A histidine in a loop of the target, an Activator of Hsp90 ATPase homologue 1/2-like C-terminal domain-containing protein from Alphaproteobacteria, meets successive turns of a helix in our 91-residue minibinder. Neighbouring loops and a partly hydrophobic target helix complete the site. All structures and binding effects here come from computer modelling, with nothing measured.

Target sequence: MTSLLAVLAVGLAAVQEPAEVRAFEPQGFVTSVTVEIAAPVAEVFDAATGDVTGWWDHSFSENPAEMVIEPRFGGRFYERFEPGSDNGSLHARVIFVNAPNQLRLHGPLGLSGRAVDLVSSWQLEETAEGEATRFTVELHMAGEIDAELAGIVRNVWQHFIGARLKPYVEAGCHLAPEAPCSAFAG

Starting binder: MDEEEREAAEALRALLDYLERSGLSDLEIQFYMQFFRYAFEDILREVGEDLNKKDKKDGKKGSRSEVKRIAYRRFRRLIRKFIDRDRDRDR

Predicted structure:
Amino acid sequence: MTSLLAVLAVGLAAVQEPAEVRAFEPQGFVTSVTVEIAAPVAEVFDAATGDVTGWWDHSFSENPAEMVIEPRFGGRFYERFEPGSDNGSLHARVIFVNAPNQLRLHGPLGLSGRAVDLVSSWQLEETAEGEATRFTVELHMAGEIDAELAGIVRNVWQHFIGARLKPYVEAGCHLAPEAPCSAFAG
Amino acid sequence: MDEEEREAAEALRALLDYLERSGLSDLEIQFYMQFFRYAFEDILREVGEDLNKKDKKDGKKGSRSEVKRIAYRRFRRLIRKFIDRDRDRDR
């Protein structure tokens, strides 16, 4: 009796490993980043949308054929990996546009392997009597995400608007997007 | 290589291994590795700013070494929490 019960207990423990379906506890976070860009609101909005390969520097492929934010209701934020390929990533949908002041993206924004929803809401406000823009990104994040990952997301968006978009526009690189941008030549 | 740098490098190797075991493609792994590199760069900047605010007048090289050590420790912790989150949730 005792040895049989001990064997069953050991066997049950080995057999009763957790099933392949496992739960997670969803969490939600809100944060924001803001920069001042020395250019008018309409100019900043136009530079921040459309073909963004000149300043958006986080991609799946080393040299994406396209990195585009379509500034229209129902548009896409996407990466095409190679010219003419159907291979790519849909980073987000554009769910709201009030050009040149507001745009909202909704999607995983490249966070593969996790069930994460992000809303990236852009507010562009005129400052310096129309000669500058206060660019704010408010990030709402929910799902398979914790405080540490949410903090990384915030810091990466600070990089995009503060270390990339701002110098890109202020150096006038958006006006000649075919040429390498001098703000990034080092 | 000092202790904090070595431990951070070890954590980064564990992150790569974790991502590979997660079934992600090389493209998706590259995306995450860049994501974490930006995080480290931001940690460095933030730690450097915090230490500069603490009445440091002479800006000695020792301050830069301390910034790096603190940043490596925070980065290691960030990575370990990211990896261990899945294991903790299984409980």

That histidine is H58, and binder helix 2 lays F31, Q34, F35 and Y38 against it, while helix 3 reaches the target's R114, E148 and I152. Each variant is compared with the parent sequence, the best design so far.

## Variant 1: Y32E, Y38N

Together, Y32E and Y38N are predicted to diminish binding sharply. In the parent, Y32 rests on the target's L111 and S112, while Y38 hydrogen-bonds to its D57 and covers H58, V156 and H159. The variant cannot be placed reliably, so lost aromatic packing is only a likely explanation.

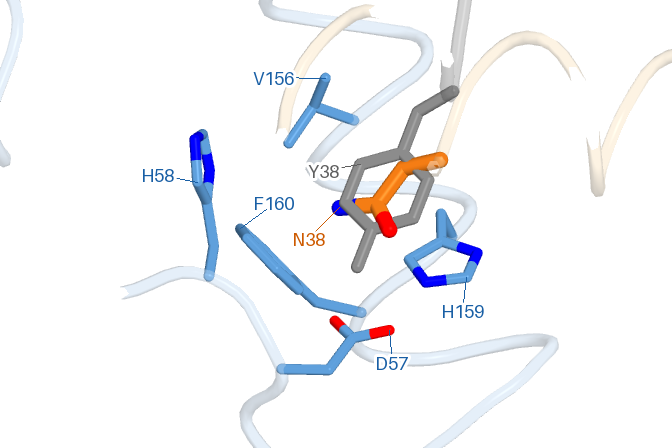
Y38N near target D57, H58, V156 and H159, with the old side chain gray, the new one orange and target residues blue. The close-ups each come from a single predicted structure, whose polar contacts are dashed; the text follows the consensus of the predictions, so the two can differ.

## Variant 2: L27F, R85N

Predicted binding is essentially unchanged by L27F with R85N. Phenylalanine meets the target's F60, S61 and F81 just as leucine does. N85 removes a charge near target R114 and hydrogen-bonds to D146, but gives up packing on E144, perhaps an even trade. The parent stays.

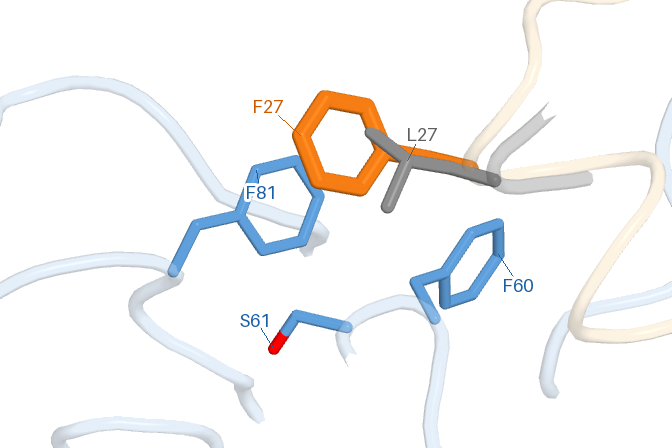
L27F beside target F60, S61 and F81.

## Variant 3: L27N, F31Y, F35M

Combining L27N, F31Y and F35M also leaves predicted binding about level. N27 and Y31 add hydrogen bonds to the target backbone at F60 and L109, respectively, but N27 loses the target's S61 and F81, and M35 its L149 and V153. Gains and losses may cancel, and the variant is not kept.

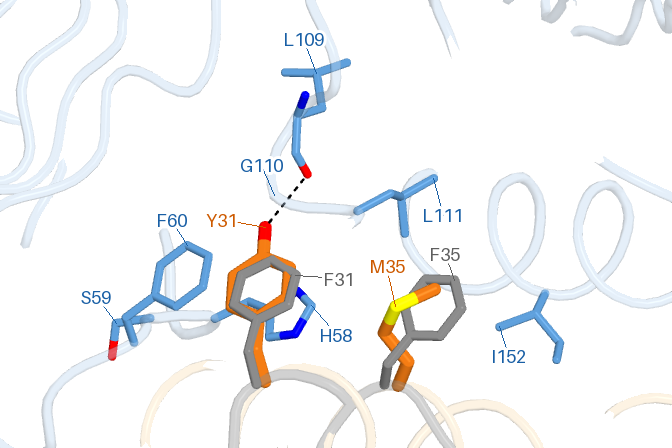
F31Y and F35M among target H58, F60, L109, L111 and I152.

## Variant 4: F31L

On its own, F31L is predicted to diminish binding. Leucine still touches the target's H58, S59, F60 and G110, but the backbone hydrogen bond to H58 goes, and binder F35 loses target L149 and V153. I infer that the ring helps seat the helix.

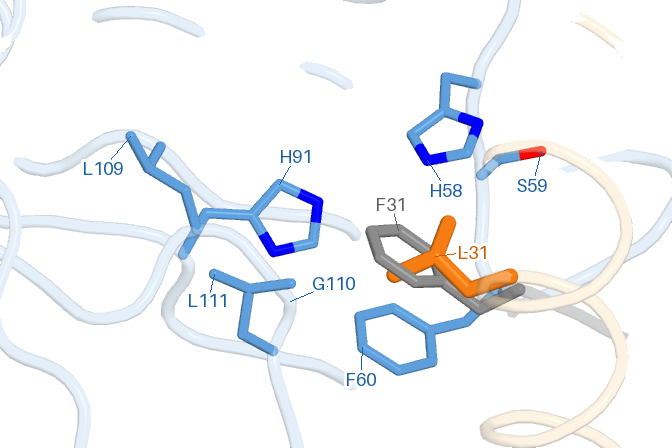
F31L among target H58, S59, F60 and G110.

## Variant 5: Q34R, L78N

Binding is expected to diminish with Q34R and L78N. R34 exchanges packing on target H58 for a hydrogen bond to the S59 backbone. N78 keeps target I152 but leaves E148, which also loses its salt bridge to binder K81. Either substitution could be responsible.

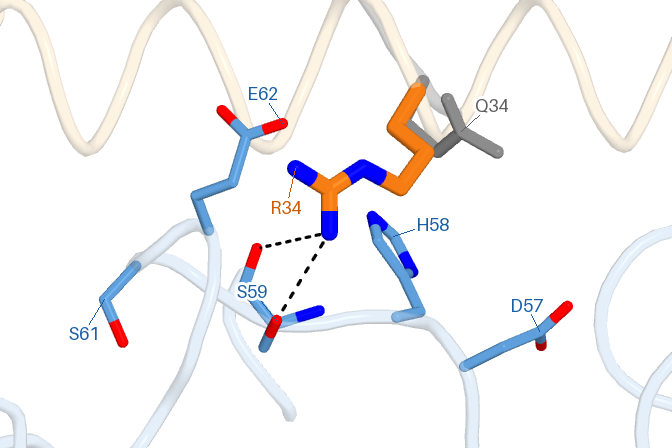
Q34R beside target D57, H58 and S59.

## Variant 6: F35M, K81R

The pair F35M and K81R is predicted to boost binding. Flexible, nonpolar M35 retains the target's H58, L111, I152 and V156 but loses L149 and V153, and R81 lies against target E148 without the former salt bridge. These thinner contacts do not explain the gain. Both substitutions enter the parent sequence.

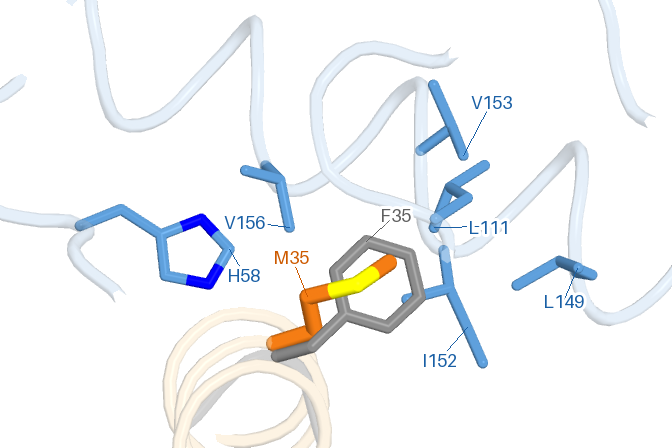
F35M among target H58, L111, L149, I152, V153 and V156.

## Variant 7: Y32D, E41Q

With Y32D and E41Q, predicted binding diminishes. D32 forms a salt bridge with target R114 but abandons the tyrosine's packing on L111 and S112 and its hydrogen bond to the S112 backbone. Binder E41 only grazes target H159 to begin with, so I suspect the missing ring.

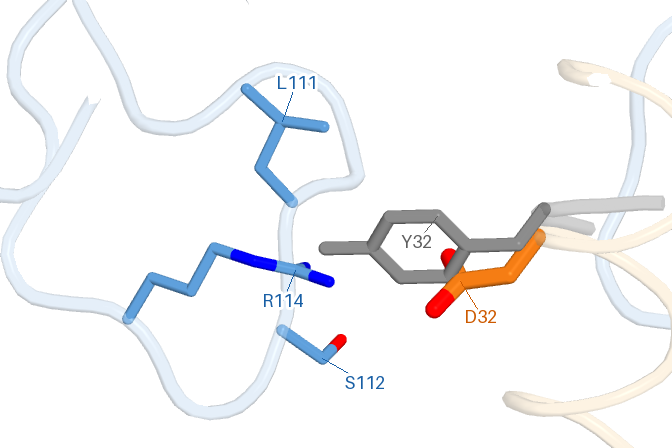
Y32D near target L111, S112 and R114.

## Variant 8: Q34K

The single substitution Q34K is predicted to diminish binding. Lysine stays on target H58 and adds hydrogen bonds to S59, so the contacts offer no explanation. Since the arginine variant also falls back, positive charge may be poorly tolerated at this position.

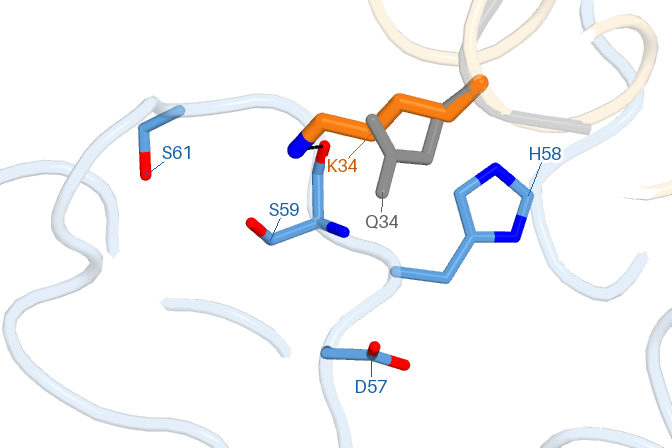
Q34K beside target D57, H58, S59 and S61.

## Variant 9: Q30H

Q30H makes little difference to predicted binding. Where glutamine merely brushes the target's S59 and F60, histidine hydrogen-bonds to their backbone. Binder F82 meanwhile loses target R114, possibly offsetting this, and the parent is retained.

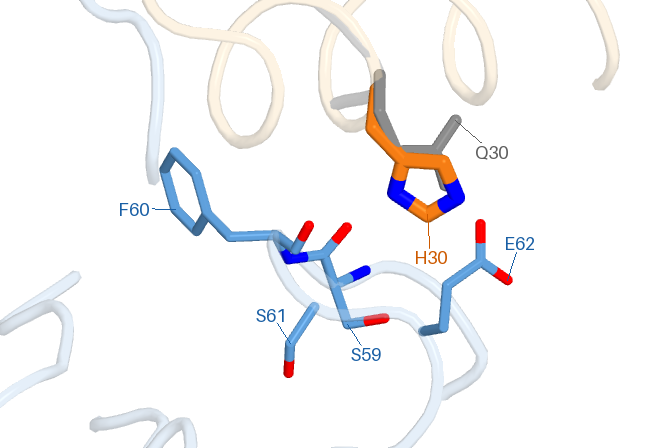
Q30H beside target S59, F60, S61 and E62.

## Variant 10: Y38N, R45Y

Introducing Y38N with R45Y is expected to diminish binding. The shorter N38 reaches only target H159, surrendering the hydrogen bonds to D57 and the packing on D57, H58 and V156. Y45 loses just a glancing contact with target Q158, which makes position 38 the likelier cause in this background.

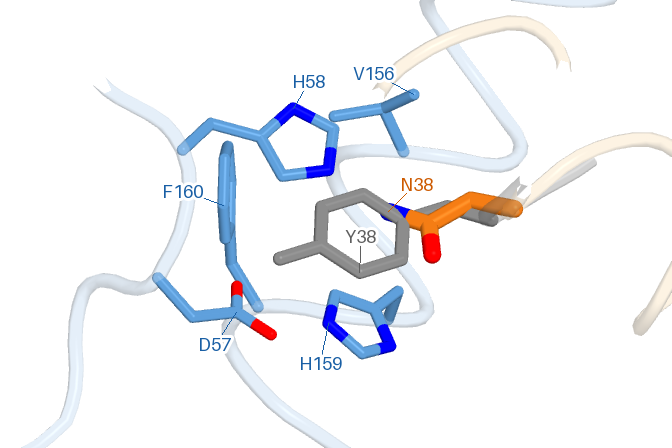
Y38N near target D57, H58, V156 and H159.

## Variant 11: E28Y, L78F

Predicted binding diminishes steeply with E28Y and L78F. The parent's E28 lies on target F60 and hydrogen-bonds to S112, while its L78 sits against target E148 and I152. Bulkier rings may not fit, but without a trustworthy model of this complex I cannot say which matters.

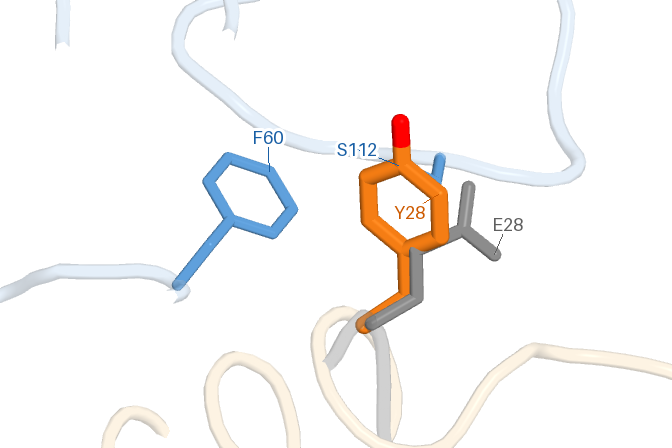
E28Y near target F60 and S112, with the variant laid onto the earlier design's pose.

## Variant 12: F31L, L78W

F31L paired with L78W is predicted to diminish binding greatly. L31 again lacks the backbone hydrogen bond to target H58, while W78 keeps target E148 and I152 and even hydrogen-bonds to E148. Tryptophan's bulk may add a cost, though the contacts do not show one.

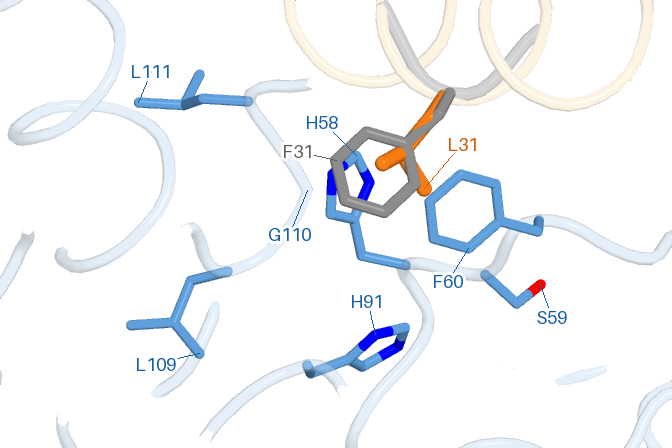
F31L among target H58, S59, F60 and G110.

## Variant 13: F36L

F36L alone diminishes predicted binding. Phenylalanine rests on target I152, whereas leucine scarcely reaches it. Although binder M35 picks up target V153, that apparently cannot replace the ring's hydrophobic cover.

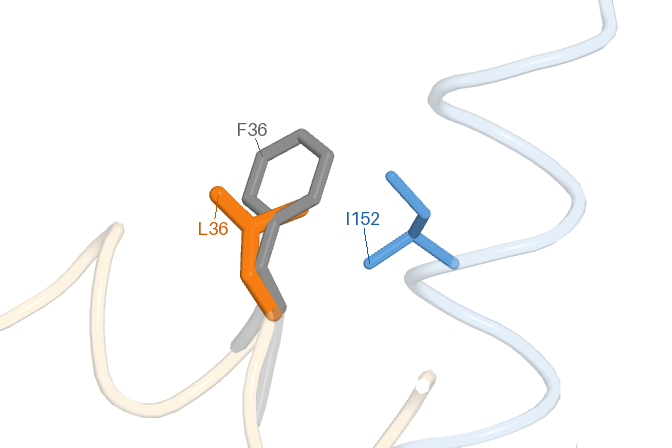
F36L beside target I152.

## Variant 14: Q30H, Y38N, D86E

Together, Q30H, Y38N and D86E are predicted to boost binding. H30 settles on target F60, and E86 preserves the salt bridge to target R114. N38 loses the target's D57 and H58, but this time keeps V156 and hydrogen-bonds to H159, while binder Q34 takes up the D57 backbone. Some contacts go, including those from binder M35 and the F31 backbone to target H58.

Q30H alone is neutral and the earlier Y38N variants lose ground, so asparagine's value may depend on its company, or E86 may contribute. All three pass into the parent sequence.

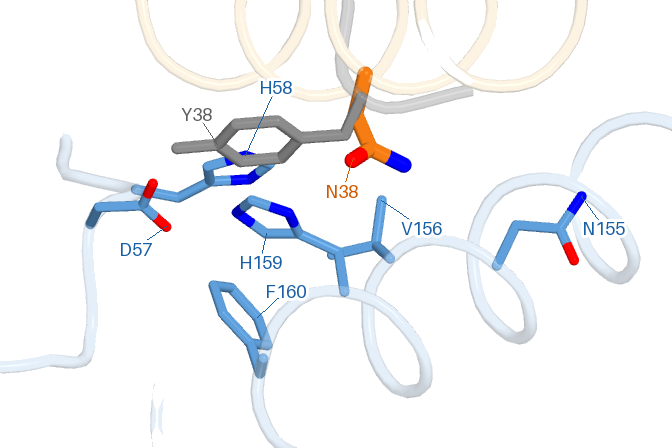
Y38N near target D57, H58, N155, V156 and H159.

## Variant 15: R45Y

Adding R45Y is expected to boost binding, and it is kept. Neither side chain holds a lasting contact with the target, so the effect is presumably indirect. Binder F31 and M35 now make backbone hydrogen bonds to target H58, and M35 returns to that histidine while leaving target L111 and V156. This suggests that helix 2 resettles in this background.

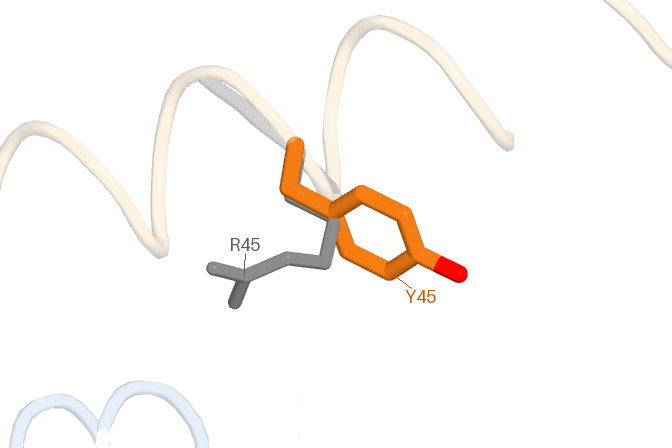
R45Y with the old binder laid onto the new pose and no target residue close enough to draw.

## What the target favors

The best design carries Q30H, F35M, Y38N, R45Y, K81R and D86E, and its predicted binding is far better than the start's.

Final binder: MDEEEREAAEALRALLDYLERSGLSDLEIHFYMQMFRNAFEDILYEVGEDLNKKDKKDGKKGSRSEVKRIAYRRFRRLIRRFIDRERDRDR

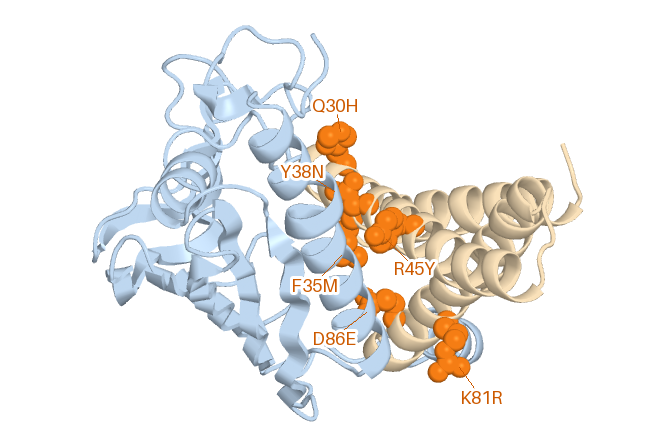
The final complex, with the target pale blue, the binder pale orange and side chains that differ from the start as orange spheres.

The predictions favor an aromatic face on binder helix 2: position 31 against target H58 and F60, tyrosine at 32 on L111 and S112, and phenylalanine at 36 on I152. Position 35 suits a nonpolar side chain such as methionine. Around this core, the best design uses polar H30, Q34 and N38 to hydrogen-bond with the target's D57–F60 loop and H159, although N38 is favored only alongside H30 and E86. In that setting, tyrosine at 45 helps from outside the interface.

Helix 3 supplies complementary charges, with binder R81, R85 and R89 pairing with target E148, D146 and E144, and binder E86 with target R114.

The predictions argue against leucine at binder positions 31 or 36 and positive charge at 34. Less certainly, since they are tried only in combination, acids at 32, tyrosine at 28 and replacements for L78 are also disfavored.